Researcher: The target is an RNase H type-1 domain-containing protein from Sesamum, possibly just one domain of it. The site spans an exposed strand edge and the neighbouring helices.

The target sequence is: MFFSLPLPLAYSRADPRDPFILHVDGSSIIEGSGAGIVITSPQGKDLEFAIKFDFKASDNEVEYEALVIGMKIAHESGARHLIAYLDSQMIVKQVEGTYEAKEENMIQYLQQIAELKTSFDSFHLI

The starting design, a 78-residue minibinder, is: MSENEYSISLEFNKDNGEMTARLTFYGPLPVEIIATLKPEDPDEELSEEDLEEAEEVLEMLKRVMASIAEDYKKRKNQ

Predicted complex (target, then binder):
């Protein structure tokens, strides 16, 4: 008996420093309030999630909730580096700190995101 | 409440071979998270690897639920 290592598939092997990719799409669930999320691992595997809210929410609330949940899923999936794509440029700028959020609920979402960002080694929202 | 108010289920659709992992959270902002898992080969029976992936997704969703519950706990303390 000898110990042997499996041969790597060199051209298909993902660099472990590659980020997880999160896509948030607030238009993917029509009935009620909801969002679609796709999380792609560094190896290229996609996991698709549908998020449904059992309450009426504004488009901004839906997108913030979906972003928060998507970041939690990425973190619990083992992501250390995360790139997130969100259609709402207002939310992107609020998270970046270049637009002020004035509504109390939006400020609370930004606090949740600020805390979640610290659980990653790197985080970019585009 | 001190008890977690959630449900987690796994459903299998034999017509298209898809598995659906569902988390429903019944807190102040009720939310349902639905993951769809596609088998590597839709024409074959579920493999041990397919079932392992489904279990991993369910365990991950349980951790996500705990994180959601912690957020609502913080809101109550404010």
């Amino acid at each position: 008996m000898f110990f042997s290592l499996p041969l790597p598939l060199a051209y298909s092997r993902a660099d472990p420093r590659d980020p997880f990719i999160l896509h948030v799409d607030g238009s993917s669930i029509i009935e009620g309030s909801g969002a679609g999320i796709v999380i792609t691992s560094p190896q290229g595997k996609d996991l698709e999630f549908a998020i449904k809210f059992d309450f009426k929410a504004s488009d901004n609330e839906v997108e913030y909730e979906a972003l928060v949940i998507g970041m939690k899923i990425a973190h619990e999936s083992g992501a250390r580096h995360l790139i997130a794509y969100l259609d709402s440029q207002m939310i992107v700028k609020q998270v970046e700190g270049t637009y002020e959020a004035k509504e109390e609920n939006m400020i609370q979402y930004l606090q949740q995101i600020a805390e979640l960002k610290t659980s990653f080694d790197s985080f970019h929202l585009i | 409440m001190s008890e977690n108010e959630y449900s987690i289920s796994l459903e299998f659709n034999k017509d298209n071979g898809e598995m659906t992992a569902r988390l429903t959270f019944y807190g102040p902002l009720p939310v349902e998270i639905i993951a769809t898992l596609k088998p590597e080969d839709p024409d074959e029976e579920l493999s041990e690897e397919d079932l392992e992936e489904a279990e991993e997704v369910l365990e991950m969703l349980k951790r996500v639920m705990a994180s959601i519950a912690e957020d609502y706990k913080k809101r109550k303390n404010q």

How do they meet?

Modeller: The binder's third strand pairs with target Glu48, Ala50 and Lys52, while its helix lies across target Phe49, Lys72, Ile73 and Glu76. Every structure and binding outcome here is computed, with no laboratory measurement behind it.

Researcher: Each change is made in the binder and judged against the working design, the best so far. Helix residue Arg75 hydrogen-bonds to target Gln112. Is Arg75 to Val a predicted gain?

Modeller: No, it is predicted neutral. Valine only grazes target Gln108, so that hydrogen bond seems dispensable.

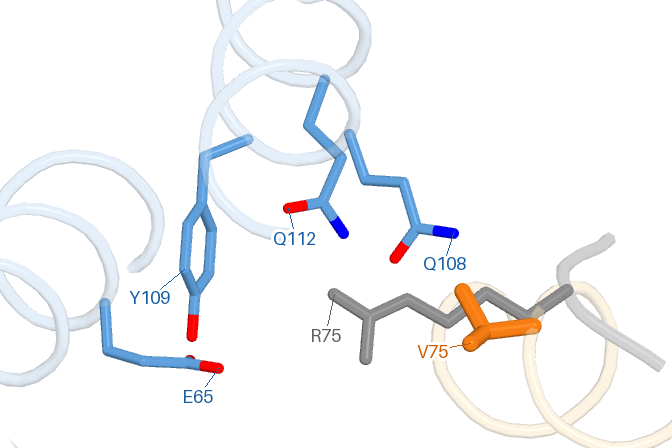
Arg75 to Val near target Gln108 and Gln112, with the old side chain gray, the new one orange and target residues blue. These views use one predicted model apiece and draw its polar contacts as dashes; the discussion ignores those that don't recur across predictions.

Researcher: Ser67, in the helix, hydrogen-bonds to target Lys72. With Ser67 to Glu, should we expect improvement?

Modeller: No, expect no meaningful change. Glutamate forms a salt bridge with Lys72 but approaches the target's negative Glu76, so attraction and repulsion may cancel.

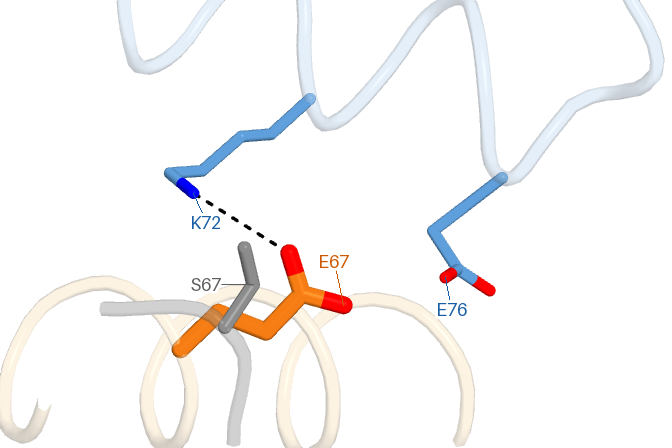
Ser67 to Glu with target Lys72 and Glu76.

Researcher: Loop residue Leu29 rests on target Phe55, and helical Glu53 pairs with target Lys45. Which way do Leu29 to Phe and Glu53 to Asp push binding?

Modeller: Predicted binding stays put. Phenylalanine keeps the Phe55 contact, while the shorter aspartate gives up the salt bridge, apparently cheaply.

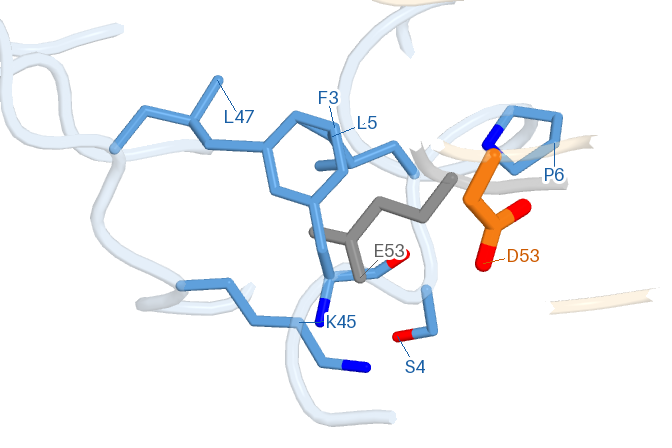
Glu53 to Asp near target Ser4, Leu5, Pro6 and Lys45.

Researcher: The binder's terminal Met1 has no lasting target contact. Does Met1 to Asn gain binding?

Modeller: No, the prediction is neutral. Asparagine also stays clear of the target.

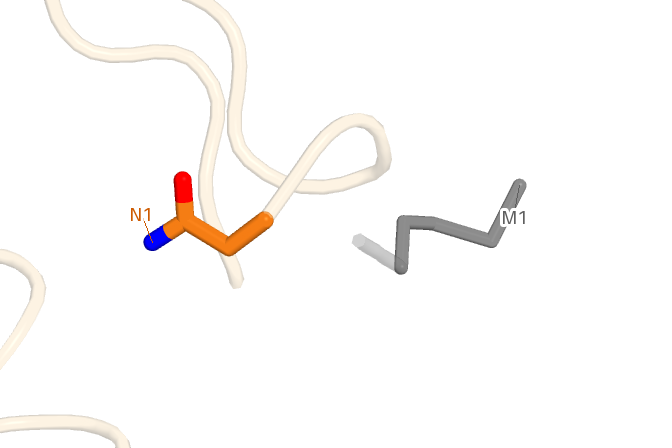
Met1 to Asn, with the old binder laid onto the new pose and no target residue close enough to draw.

Researcher: Helical Asp71 bonds with target Lys72 and Gln112. Should Asp71 to Ala improve things, alongside Leu29 to Gln beside target Phe55?

Modeller: No, expect much the same. Glutamine still meets Phe55, and alanine scarcely reaches either partner. Those polar bonds may be worth little because water competes for them.

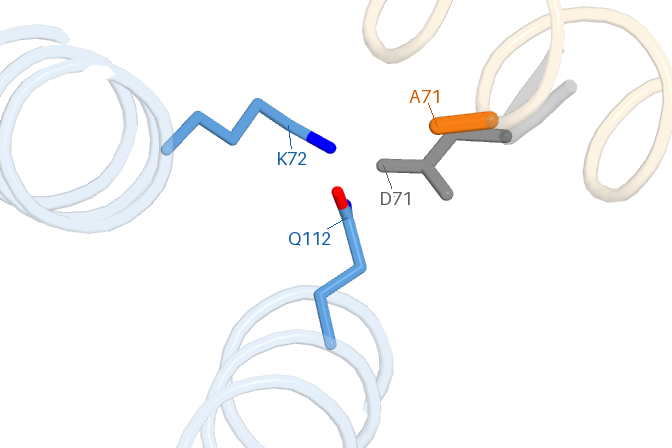
Asp71 to Ala with target Lys72 and Gln112.

Researcher: In the strand, Val31 touches target Phe53, and Glu32 pairs with target Lys52 through the backbone. Where do Val31 to Thr and Glu32 to Ala take binding?

Modeller: Nowhere, in the prediction, although the pose shifts. Both new residues make backbone bonds to Lys52, and binder Pro30 now meets Phe53, perhaps compensating.

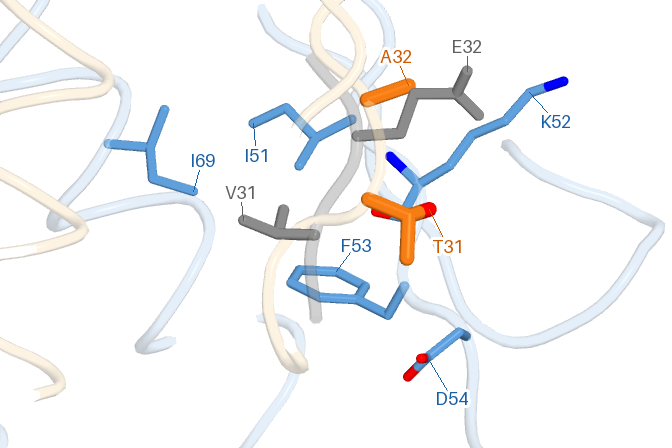
Val31 to Thr and Glu32 to Ala along target Lys52, Phe53 and Asp54.

Researcher: Further along, Ala35 contacts target Phe49 and Leu37 brushes target Leu47. Are Ala35 to Val and Leu37 to Tyr a gain?

Modeller: No, they are modelled as neutral. Valine keeps Phe49 and tyrosine reaches target Met1, but the pose moves and binder Thr36 loses its strand pairing, possibly an even trade.

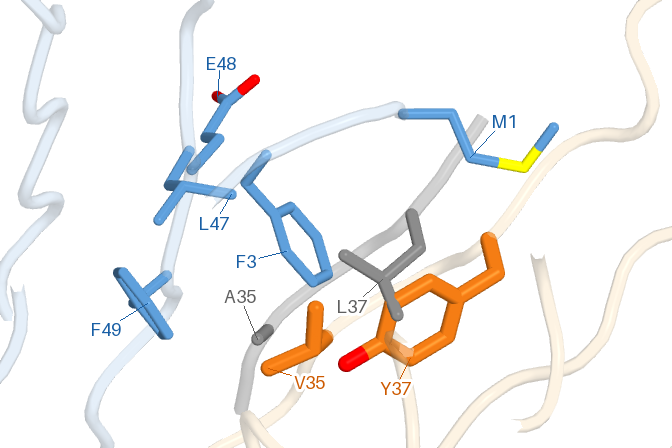
Ala35 to Val and Leu37 to Tyr near target Met1, Leu47 and Phe49.

Researcher: Back at the contact with target Phe55, should we expect Leu29 to Met to help?

Modeller: Yes, improvement is expected, and this becomes the working design. Methionine touches the same ring. Its flexible chain may fit better than leucine, phenylalanine or glutamine, though the contacts show no difference.

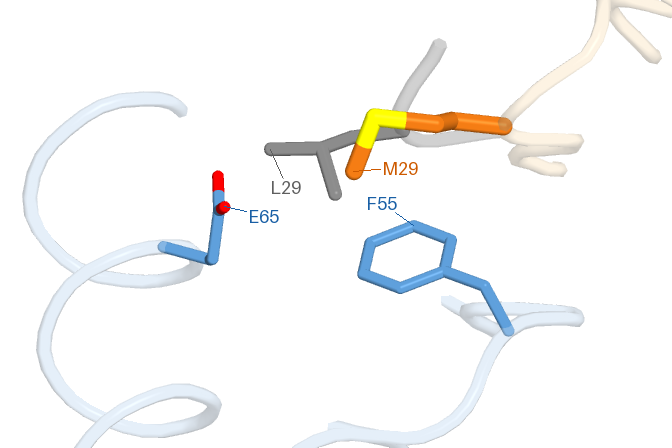
Leu29 to Met with target Phe55 and Glu65.

Researcher: Strand residue Ile34 makes a backbone bond to target Ala50. In which direction does Ile34 to Asp push binding?

Modeller: Neither way, as computed. The bond survives, and the side chain seems to matter little.

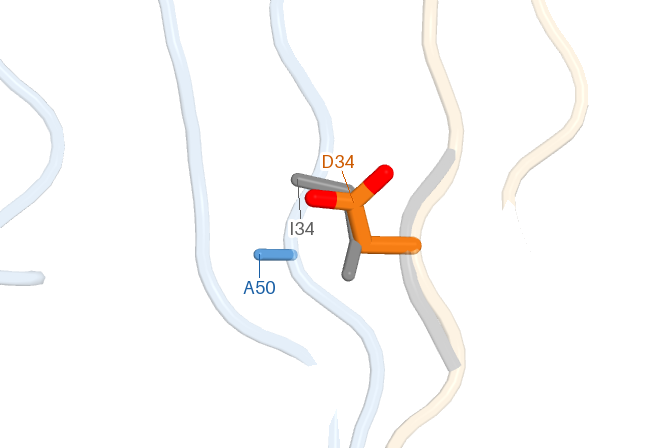
Ile34 to Asp opposite target Ala50.

Researcher: Helical Val64 nestles against target Lys72, Ile73 and Glu76. Is Val64 to Lys a gain?

Modeller: No, it loses a great deal of predicted binding. Lysine hydrogen-bonds to target Ser77, the pose shifts, and binder Met60 and Leu61 lose hydrophobic contacts. A long, charged side chain probably cannot fit this snug spot.

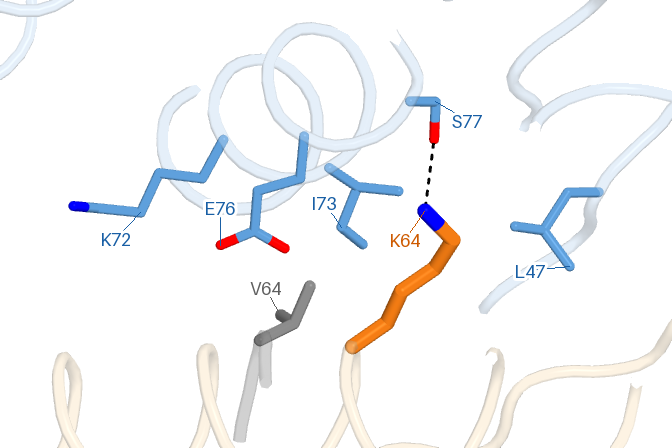
Val64 to Lys among target Lys72, Ile73, Glu76 and Ser77.

Researcher: Glu32 has that backbone bond to target Lys52. Would Glu32 to Val improve the binder?

Modeller: No, expect a decline. The bond remains, while binder Tyr72 loses a hydrogen bond to target Glu65. The cause is unclear, since the design with alanine here also removes the charge and holds level.

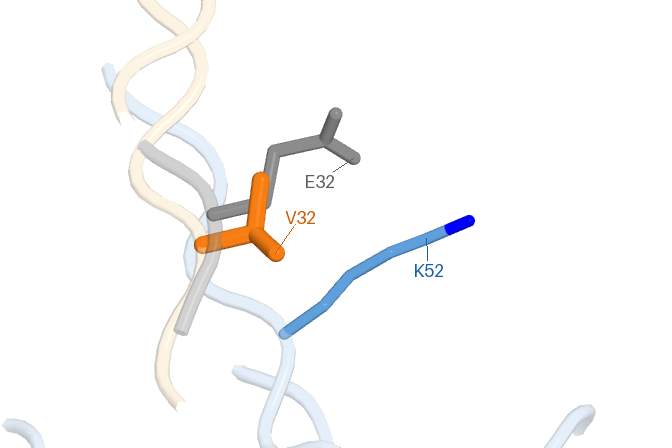
Glu32 to Val beside target Lys52.

Researcher: Loop residue Glu40 skims target Ser4, and Val64 sits against the target helix. Which way do Glu40 to Tyr and Val64 to Ser move binding?

Modeller: Sharply downward, in the prediction. Tyrosine finds no steady partner, serine keeps only target Ile73, and the shifted pose takes binder Met29 off target Phe55. Lost hydrophobic packing at position 64 is plausible, though not isolated.

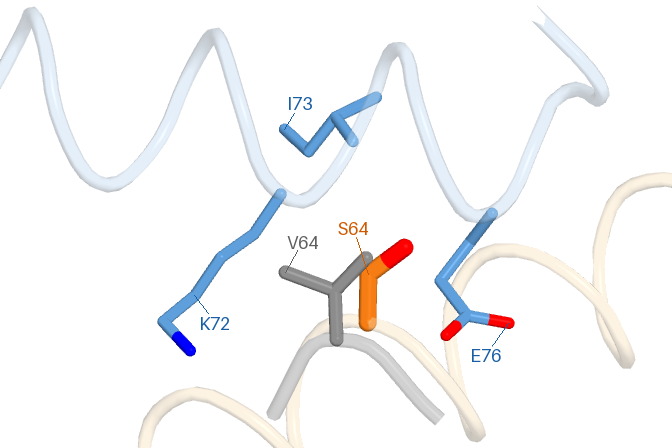
Val64 to Ser with target Lys72, Ile73 and Glu76.

Researcher: Loop residue Asn4 has no stable contact, while helical Ile68 lies against target Ile69 and Lys72. Do Asn4 to Ser and Ile68 to Val gain binding?

Modeller: Yes, a gain is predicted, and both join the working design. Serine remains free, valine keeps the same partners, and binder Arg75 gains a hydrogen bond to target Tyr109. A smaller residue may seat the helix better, but neither change can claim sole credit.

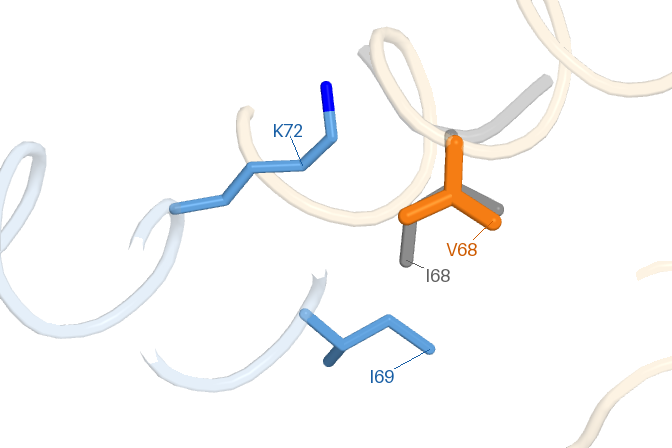
Ile68 to Val against target Ile69 and Lys72.

Researcher: Loop residue Pro28 makes no lasting contact, and Leu37 now touches target Phe2. Should Pro28 to Val with Leu37 to Ile help?

Modeller: No, a decline is expected. Valine finds no partner, isoleucine only brushes target Leu47, and binder Tyr72 leaves target Glu65. Either a looser loop or poorer packing could be responsible.

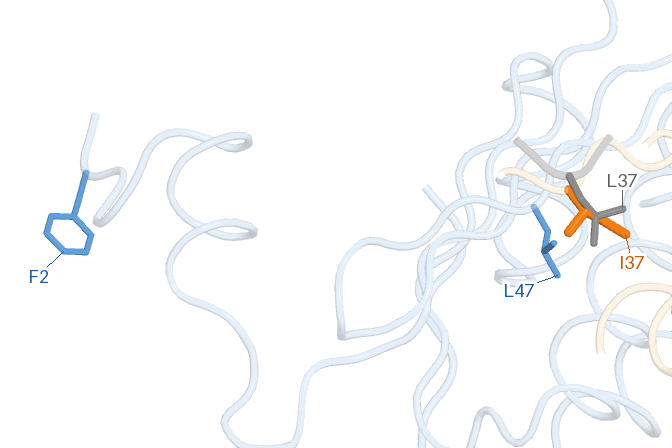
Leu37 to Ile near target Phe2 and Leu47.

Researcher: In the helix, Glu53 now leans on target Phe2, and Lys76 has no steady partner. Where do Glu53 to Phe and Lys76 to Ala push binding?

Modeller: Upward, as modelled, so both enter the working design. Neither new residue holds onto the target, leaving the gain unexplained by contacts.

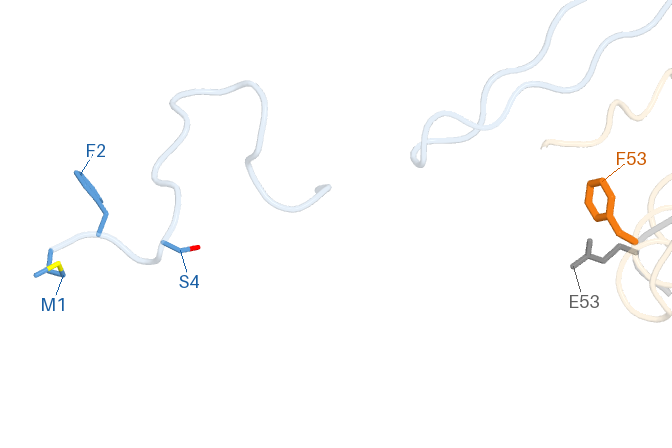
Glu53 to Phe near target Met1, Phe2 and Ser4.

Researcher: Leu37 now meets target Leu47, and helical Leu61 covers target Phe49 and Ile73. Are Leu37 to Pro and Leu61 to Asp a gain?

Modeller: No, predicted binding falls steeply, and no reliable arrangement emerges. Proline can disrupt a strand, and aspartate would put charge against a hydrophobic patch. Either might suffice.

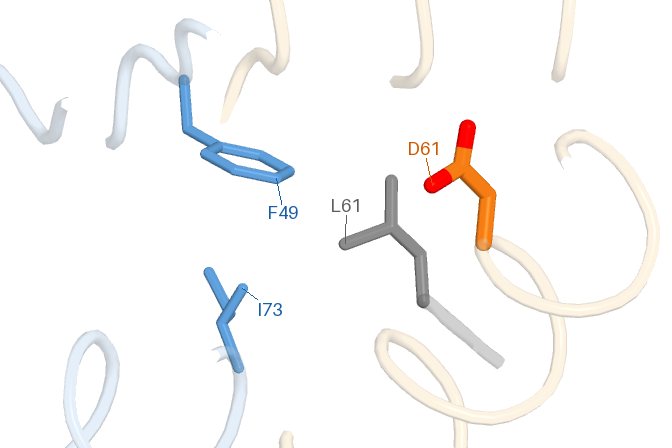
Leu61 to Asp, laid onto the earlier design's pose, with target Phe49 and Ile73.

Researcher: With those same leucine contacts in place, should we expect improvement from Leu37 to Tyr and Leu61 to Ala?

Modeller: No, expect a decline. Neither keeps a steady target contact. Tyr37 is tolerated in an earlier design, so the likelier cause is alanine leaving target Phe49 and Ile73 less covered.

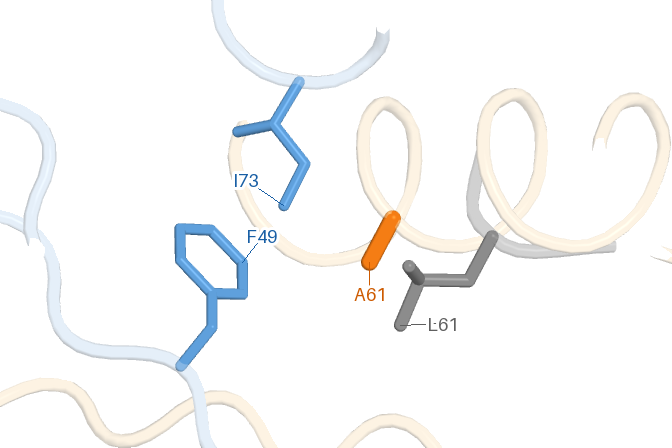
Leu61 to Ala with target Phe49 and Ile73.

Researcher: Which design is best overall?

Modeller: The one combining Asn4 to Ser, Leu29 to Met, Glu53 to Phe, Ile68 to Val and Lys76 to Ala. It is predicted to bind far better than the start, with a confidently modelled interface.

Its sequence is: MSESEYSISLEFNKDNGEMTARLTFYGPMPVEIIATLKPEDPDEELSEEDLEFAEEVLEMLKRVMASVAEDYKKRANQ

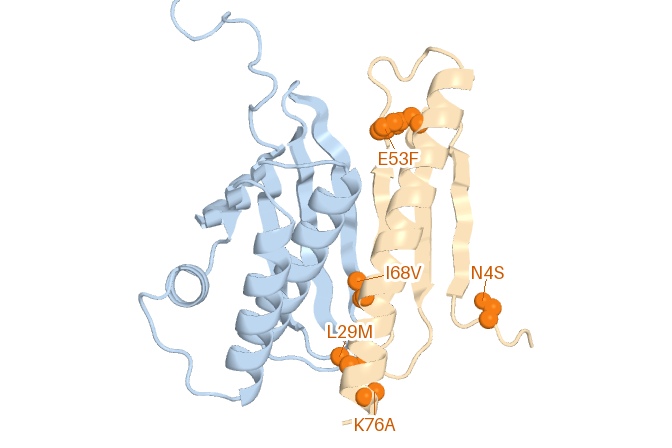
The final complex, with the target pale blue, the binder pale orange and changed side chains as orange spheres.

Researcher: What does this target want from a binder?

Modeller: The predictions favor a strand pairing with target Glu48, Ala50 and Lys52, beside a helix whose hydrophobic Met60, Leu61, Val64 and Val68 cover target Phe49, Ile69, Lys72 and Ile73. They favor compact side chains at binder positions 64 and 68, methionine against target Phe55, and leucine against target Leu47. The polar binder residues Ser67, Asp71 and Arg75 appear replaceable. The predictions argue against valine at binder position 32 and, with less certainty where changes come paired, against proline in the strand and charged or undersized residues at 61 and 64.